# Minibinder design against a GNAT family acetyltransferase from Candidatus Izimaplasma

Target sequence: MYEVKFINSMDEFLDATQIILLLKDQMEYIGSPKTNEQLMKTIQLAFKQENAYLLVISDNSHVIGFAFFNIAIGMESAGKYLWLNEMHIHKNYRSKGYGKILFEEMRKWCEENQVVRIMGMADDSEERTKNFYKQQGAEIYKQDIISFKLKK

Starting binder: MDKEEKEEELAKEILEIAKLLAKMNGAKEADFDLDMSEDEVKIELKIEREDGSKKKFTLSAPVF

Predicted starting complex, target first:
Amino acid sequence: MYEVKFINSMDEFLDATQIILLLKDQMEYIGSPKTNEQLMKTIQLAFKQENAYLLVISDNSHVIGFAFFNIAIGMESAGKYLWLNEMHIHKNYRSKGYGKILFEEMRKWCEENQVVRIMGMADDSEERTKNFYKQQGAEIYKQDIISFKLKK
Amino acid sequence: MDKEEKEEELAKEILEIAKLLAKMNGAKEADFDLDMSEDEVKIELKIEREDGSKKKFTLSAPVF
Repeated sequence: MYEVKFINSMDEFLDATQIILLLKDQMEYIGSPKTNEQLMKTIQLAFKQENAYLLVISDNSHVIGFAFFNIAIGMESAGKYLWLNEMHIHKNYRSKGYGKILFEEMRKWCEENQVVRIMGMADDSEERTKNFYKQQGAEIYKQDIISFKLKK
Repeated sequence: MDKEEKEEELAKEILEIAKLLAKMNGAKEADFDLDMSEDEVKIELKIEREDGSKKKFTLSAPVF
């Protein structure tokens, strides 16, 4: 049986250590590989904040996918919006409806928490990903991203 | 890769994470207890810090 729940602490996160492996897989997939240390430190930072969330889906008590997202306040949105930072389903569990279930639970949470928009990015070449979001009702459009690397 | 190799590679990865966790928690001493089953790799990590405080972690992941 599947279950969807938030991971709210380092203790809960470590009890499902496969989340790190799933995060690592996702980072490699998008061409931005991270070390275990980088991922652990990022997750630890997220748990110290009130606006970062980790939602996981499990099959028979094993985490098989996640959504990591941030809640921000936008003047254009006139309220809270969700930035979907990463979403991933383990390759062995894809095309079985788990992604839809995870997204629907996230959408339900948004309704309960007065979040008025869900936003994210998909690589233009990722047709399967774009089609998934279209099936969930997304409008997909192109904009340039402006990015500055900041020196230390 | 056969199942035994997958289990060994997973165990190495989970152990790396456990060692990192010990370092991040300021461990002076750390004890790692690896338990491999048919469906799961589990490590119990017990640490003692410089101030004498102790902490225990359980790390686990399924063999997919």

All structures and binding outcomes here are computed predictions, not laboratory measurements.

## p.Glu13Tyr and p.Leu59Thr

If p.Glu13Tyr and p.Leu59Thr are made, the binder is predicted to bind worse. In the parent, the best design so far, Glu13 on helix 1 packs against target Leu21, forms a salt bridge with target Lys24 and hydrogen-bonds to target Asn36. Leu59, on strand 3, only grazes the target. The variant has no reliable pose, but a bulky, uncharged ring plausibly disrupts the polar contacts at 13. The starting design remains the parent.

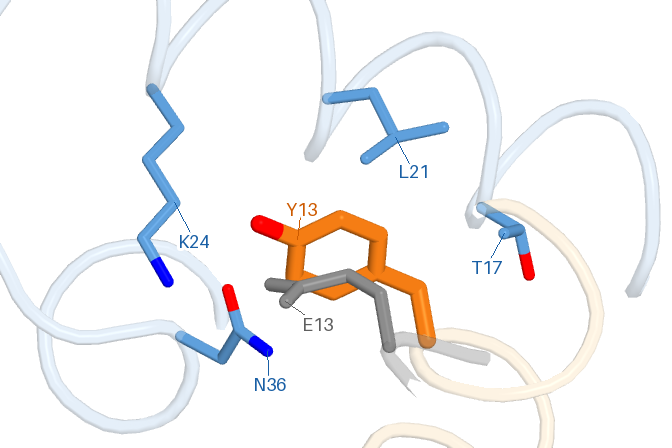
Binder p.Glu13Tyr near target Thr17, Leu21, Lys24 and Asn36, with the old side chain gray, the new one orange and target residues blue. Only one of the repeated predictions is pictured each time, with dashes for its possible hydrogen bonds; the text counts only contacts that most of the models share.

## p.Glu13Asn and p.Glu16Asp

On a first look, p.Glu13Asn with p.Glu16Asp seems neutral for predicted binding. Asn13 keeps the same target partners, with a hydrogen bond to Lys24 replacing the salt bridge, so the charge appears dispensable. Asp16, also on helix 1, still bonds to target Asn36, and binder Lys55 gains a salt bridge with target Asp11. The parent stays.

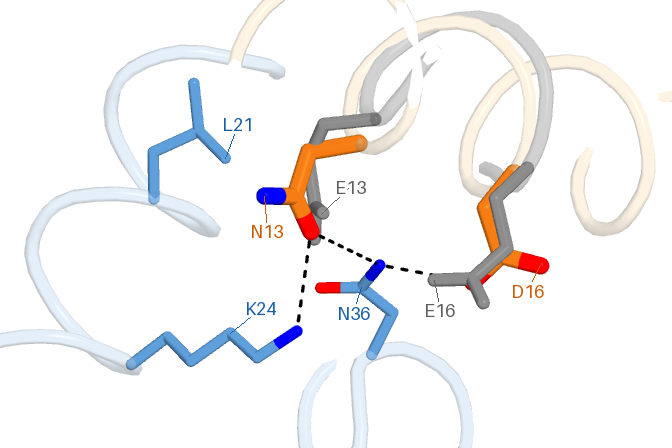
Binder p.Glu13Asn and p.Glu16Asp with target Leu21, Lys24 and Asn36.

## p.Glu16Gln and p.Ala61Leu

If we introduce p.Glu16Gln and p.Ala61Leu, we can expect steady binding. Neutral Gln16 preserves the hydrogen bond to target Asn36. On strand 3, Ala61 touches target Gln18, while the larger leucine also reaches target Thr17 and Leu21. Binder Ile14 loses target Thr17, however, so packing may simply be redistributed. Neither mutation is kept.

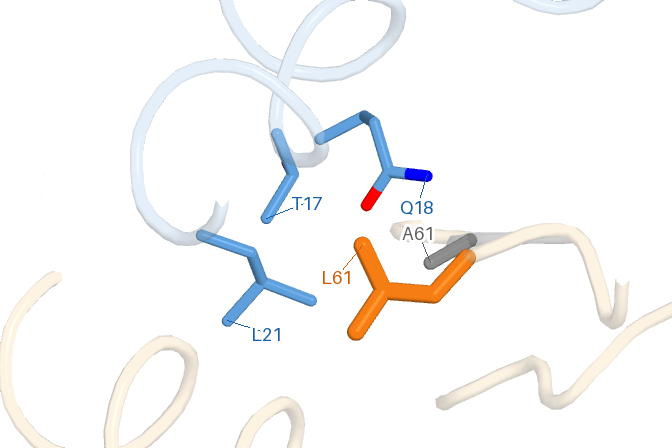
Binder p.Ala61Leu with target Thr17, Gln18 and Leu21.

## p.Lys55Arg and p.Phe64Trp

With the parent as baseline, p.Lys55Arg and p.Phe64Trp leave predicted affinity about level. On strand 3, Arg55 turns a marginal contact with target Asp11 into a salt bridge. In the terminal loop, Phe64 rests on target His90 and Tyr93; tryptophan trades Tyr93 for Leu22 and adds a backbone hydrogen bond to target Asn92. Binder Ile14 again loses target Thr17. The new contacts bring no net gain, and the parent stands.

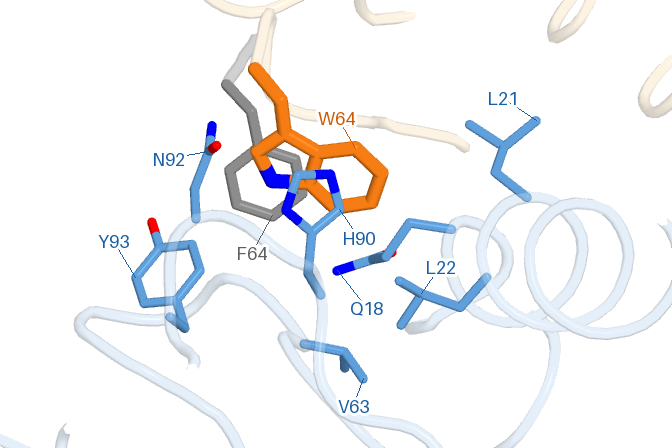
Binder p.Phe64Trp with target Gln18, Leu21, Leu22, Val63, His90, Asn92 and Tyr93.

## p.Leu20Glu and p.Phe57Tyr

With p.Leu20Glu and p.Phe57Tyr, the binder is expected to bind about equally well. Glu20, on helix 1, retains leucine's packing against target Asn36, Glu37 and Met40, although it brings a like charge near Glu37. On strand 3, Tyr57 covers target Leu14 as phenylalanine does. Binder Glu13 and Glu16 lose their bonds to target Asn36, and Ile14 its packing, so the contacts do not explain the tolerance. Both mutations are dropped.

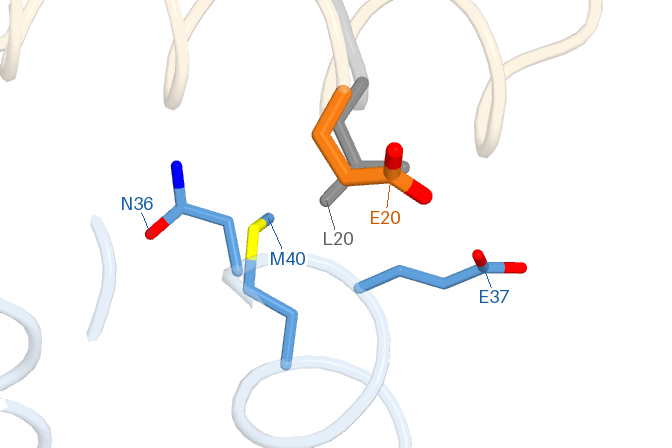
Binder p.Leu20Glu with target Asn36, Glu37 and Met40.

## p.Leu21Met and p.Phe64Leu

At a glance, p.Leu21Met with p.Phe64Leu makes little difference to modelled binding. Residue 21, on helix 1, shifts from target Met40 to target Leu14, and binder Ile14 leaves target Thr17. Leu64 keeps target His90 and Tyr93, suggesting that an aromatic ring is unnecessary there. The parent is unchanged.

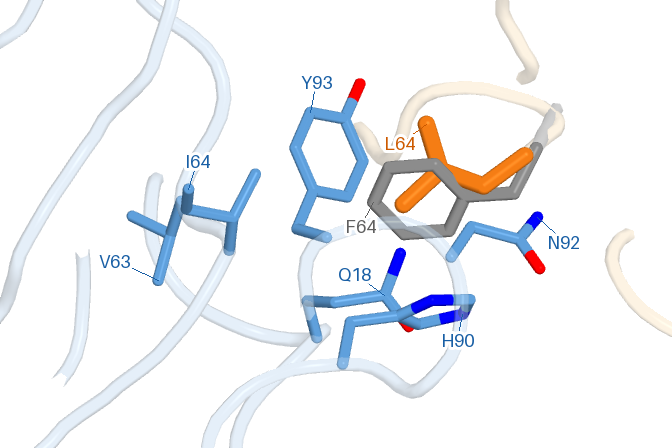
Binder p.Phe64Leu with target Gln18, Val63, Ile64, His90, Asn92 and Tyr93.

## p.Asn25Gln and p.Pro62Tyr

Introducing p.Asn25Gln and p.Pro62Tyr gives tighter predicted binding. Neither amide at 25, on helix 1, makes a lasting target contact. On strand 3, Tyr62 keeps proline's packing on target His62 and adds a backbone hydrogen bond to target Gln18. Binder Lys55 also pairs with target Asp11, and Phe64 reaches target Gln18. Removing proline may let the strand settle better, though neither mutation is tested alone. This variant becomes the parent.

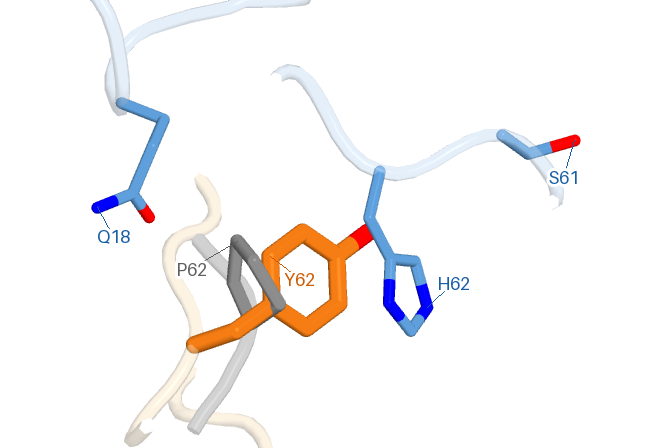
Binder p.Pro62Tyr with target Gln18, Ser61 and His62.

## p.Glu16Asp and p.Tyr62Pro

Against the new parent, p.Glu16Asp and p.Tyr62Pro hold computed affinity near baseline. Asp16 still bonds to target Asn36. The restored proline packs on target His62 but gives up the backbone bond to target Gln18, and binder Leu20 loses target Met40. This cautions against crediting Tyr62 alone for the preceding gain. The parent keeps Glu16 and Tyr62.

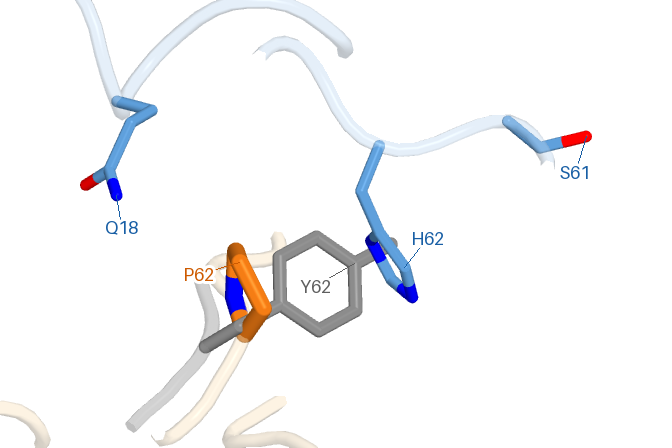
Binder p.Tyr62Pro with target Gln18, Ser61 and His62.

## p.Ile17Val and p.Leu20Trp

If p.Ile17Val and p.Leu20Trp are made, predicted binding worsens. Ile17, on helix 1, packs against target Thr17, Ile20, Asn36 and Met40; the shorter valine misses Asn36. Trp20 retains only target Glu37, losing Asn36 and Met40. Binder Glu13 loses its bond to target Asn36, and Lys55 its salt bridge. Strand 3 gains packing on target Leu14 and a backbone bond to target Thr17, apparently too little to offset a poorer helix fit. The variant is set aside.

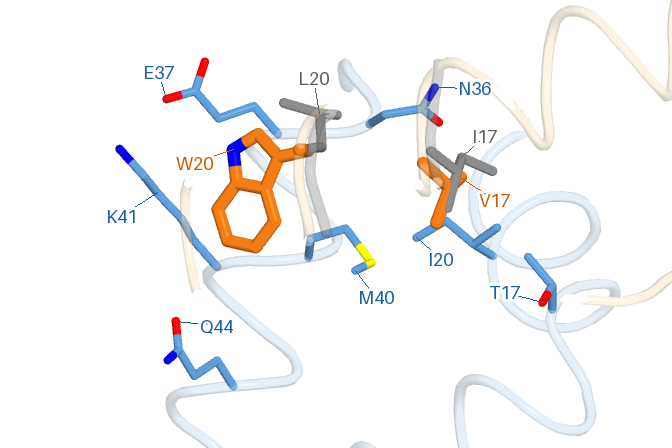
Binder p.Ile17Val and p.Leu20Trp with target Thr17, Ile20, Asn36, Glu37, Met40, Lys41 and Gln44.

## p.Glu13Pro and p.Glu16Leu

A quick assessment of p.Glu13Pro with p.Glu16Leu points to much weaker predicted binding. No dependable pose emerges. Neither new side chain can supply the hydrogen bonds that the glutamates make to target Asn36, and proline may also distort helix 1. The parent stays.

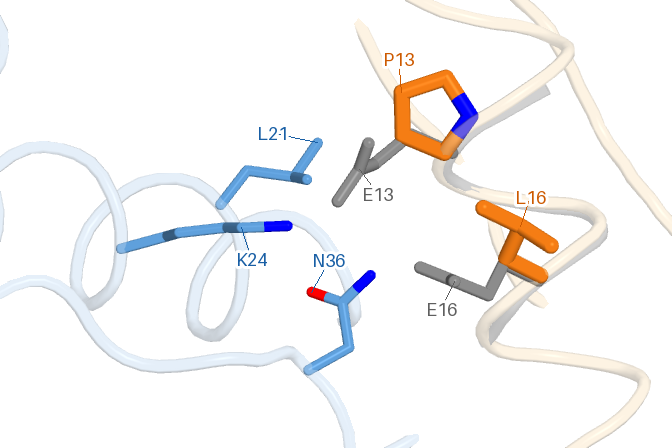
Binder p.Glu13Pro and p.Glu16Leu, overlaid on the parent's pose, with target Leu21, Lys24 and Asn36.

## p.Glu13Tyr and p.Met24His

If we introduce p.Glu13Tyr and p.Met24His, we can expect far looser binding. In the parent, Met24 on helix 1 lies against target Met40 and Gln44, where a stiffer, polar histidine may fit poorly. The pose is uncertain, as in the earlier Tyr13 variant, which casts suspicion on tyrosine without isolating it. Neither mutation is kept.

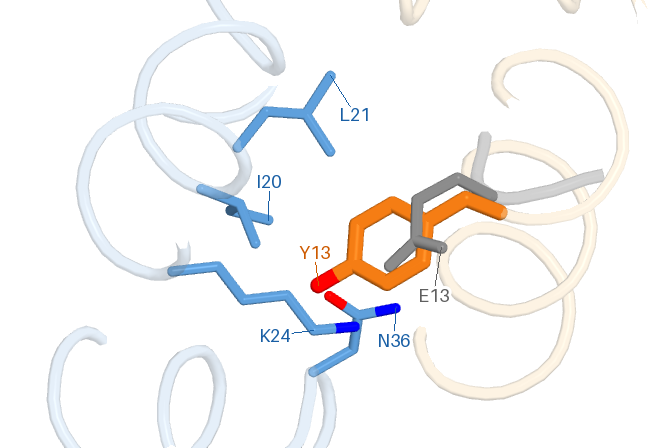
Binder p.Glu13Tyr, overlaid on the parent's pose, with target Ile20, Leu21, Lys24 and Asn36.

## p.Ile14His and p.Phe64Asn

Relative to the parent, p.Ile14His and p.Phe64Asn raise predicted affinity greatly. Ile14, on helix 1, has no stable contact in this parent, whereas histidine both packs on target Thr17 and hydrogen-bonds to it. Asn64 gives up phenylalanine's contacts with target Gln18, Ile64 and Tyr93, but stays on His90 and adds a hydrogen bond to it. Both mutations match polar side chains to polar partners, a plausible source of the gain.

Binder Glu16, Leu21 and Met24 also gain packing on target Asn36, Met10 and Lys41, respectively, while Tyr62 loses its backbone bond. This variant becomes the parent.

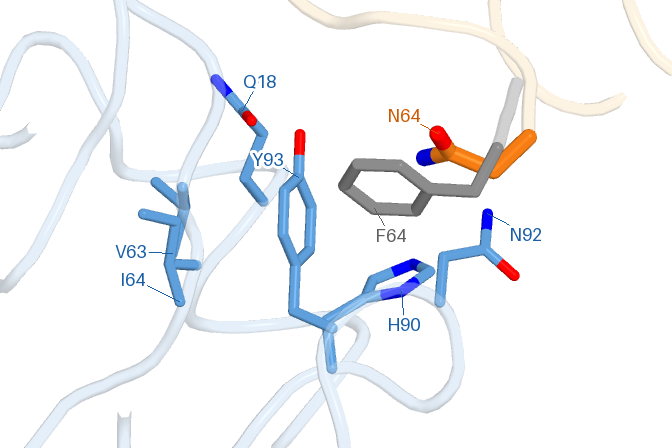
Binder p.Phe64Asn with target Gln18, Val63, Ile64, His90, Asn92 and Tyr93.

## p.His14Val and p.Thr58Val

With p.His14Val and p.Thr58Val, the binder is predicted to bind far worse. Val14 still touches target Thr17 but cannot hydrogen-bond to it. Residue 58, on strand 3, only brushes target Leu14 either way. Binder Gln25, Leu59 and Tyr62 lose contact with target Asp11, Leu14 and Ser61, respectively. The histidine's bond is the likelier cause, although an effect of Val58 cannot be excluded. The parent is retained.

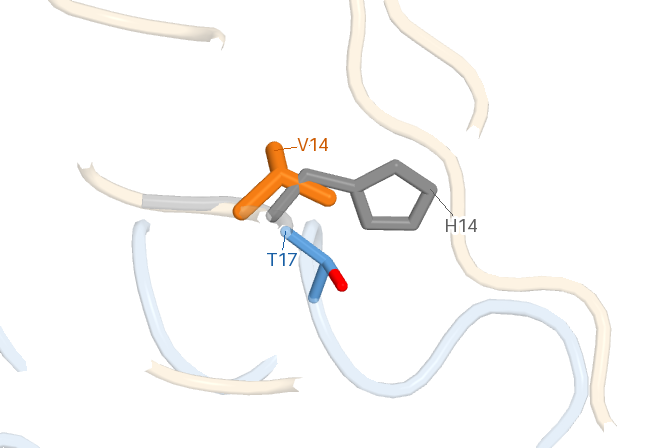
Binder p.His14Val with target Thr17.

## p.Glu16Asp and p.Gln25Phe

On brief inspection, p.Glu16Asp with p.Gln25Phe looks neutral for computed binding. Asp16 keeps the hydrogen bond to target Asn36 but not the packing. Phe25 exchanges glutamine's bond to target Asp11 for packing on target Met10 and Asp11. Binder Leu21 moves from target Met10 to Met40, and Phe57 loses target Asp11. These trades seem to cancel, and the parent stays.

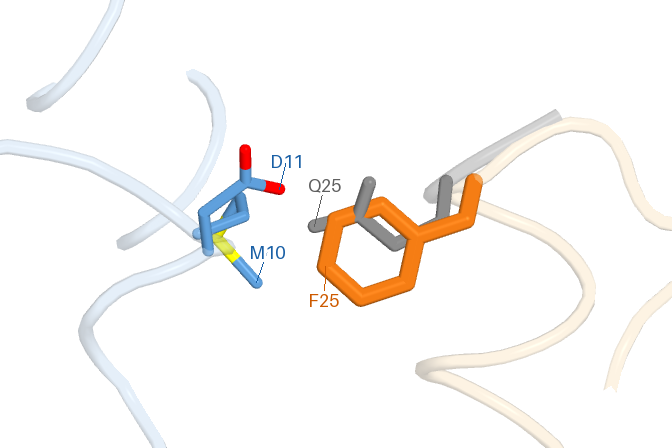
Binder p.Gln25Phe with target Met10 and Asp11.

## p.Glu13Asn and p.Asn64Thr

Introducing p.Glu13Asn and p.Asn64Thr tightens modelled binding. Asn13 again keeps target Leu21 and Asn36 and replaces the salt bridge to target Lys24 with a hydrogen bond. Thr64, like asparagine, packs on and bonds to target His90. Such similar contacts leave the gain unexplained. Both mutations are carried forward.

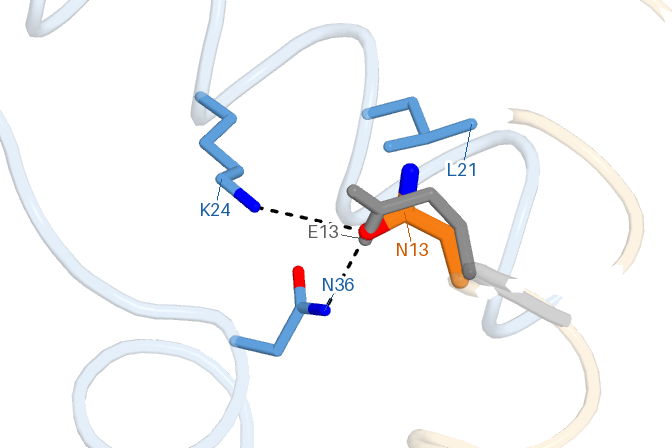
Binder p.Glu13Asn with target Leu21, Lys24 and Asn36.

## p.Leu20Lys and p.Tyr62Phe

Taking the parent as baseline, p.Leu20Lys and p.Tyr62Phe sharply lower predicted affinity. The variant cannot be placed reliably. Lysine puts a positive charge where leucine packs on target Asn36, Glu37 and Met40, while phenylalanine removes the hydroxyl from a ring lying against target Gln18, Ser61 and His62. Earlier variants tolerate Glu20 and Pro62, so neither charge in general nor the missing hydroxyl is a sufficient explanation. The parent stands.

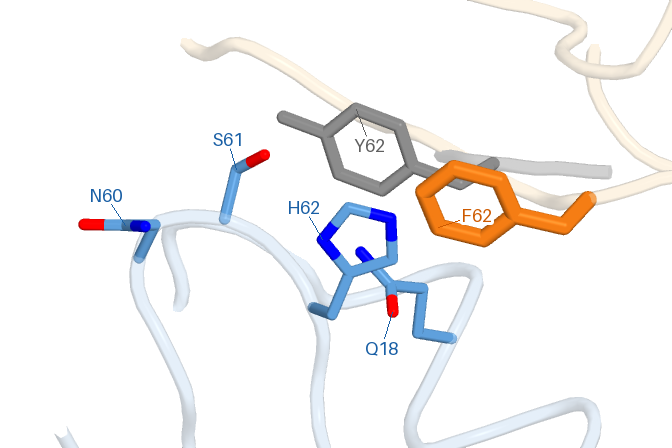
Binder p.Tyr62Phe with target Gln18, Asn60, Ser61 and His62.

## The resulting design

The best design carries p.Glu13Asn, p.Ile14His, p.Asn25Gln, p.Pro62Tyr and p.Phe64Thr. It is predicted to bind far better than the starting binder, with a confidently modelled interface.

Final binder: MDKEEKEEELAKNHLEIAKLLAKMQGAKEADFDLDMSEDEVKIELKIEREDGSKKKFTLSAYVT

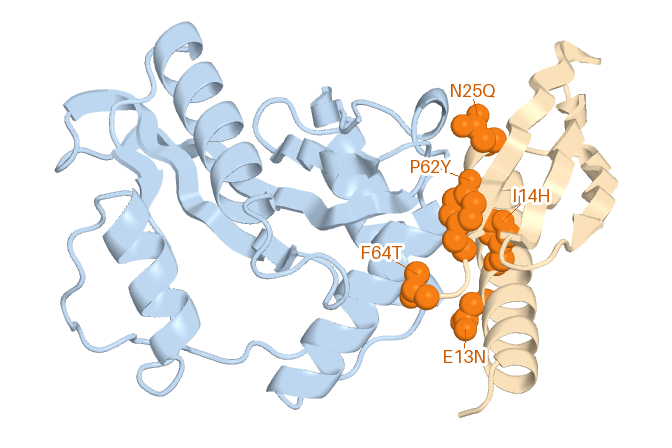
The final complex, with the target pale blue, the binder pale orange and side chains that differ from the start as orange spheres.

## What the target wants

The predictions favor a helix 1 that combines hydrogen bonding with aliphatic packing. Binder position 13 suits asparagine or glutamate, reaching target Lys24 and Asn36. Position 14 favors histidine against target Thr17, and 16 accepts glutamate, aspartate or glutamine bonding to target Asn36. Binder Ile17, Leu20 and Met24 pack around target Met40, with Leu21 on target Met10.

On strand 3, the favored design places Lys55 against target Asp11, Phe57 and Leu59 on target Leu14, and Tyr62 along target Gln18, Ser61 and His62. Position 64 favors a small polar residue that bonds to target His90. Larger side chains at 25, 61 and 64 bring no further predicted gain in the pairs tried.

The predictions argue against tyrosine or proline at binder position 13, valine at 14, leucine at 16, and tryptophan or lysine at 20. Val17, His24, Val58, Thr59 and Phe62 also appear only in variants predicted to be weaker. Every mutation is tested in a pair, so each individual preference remains an inference.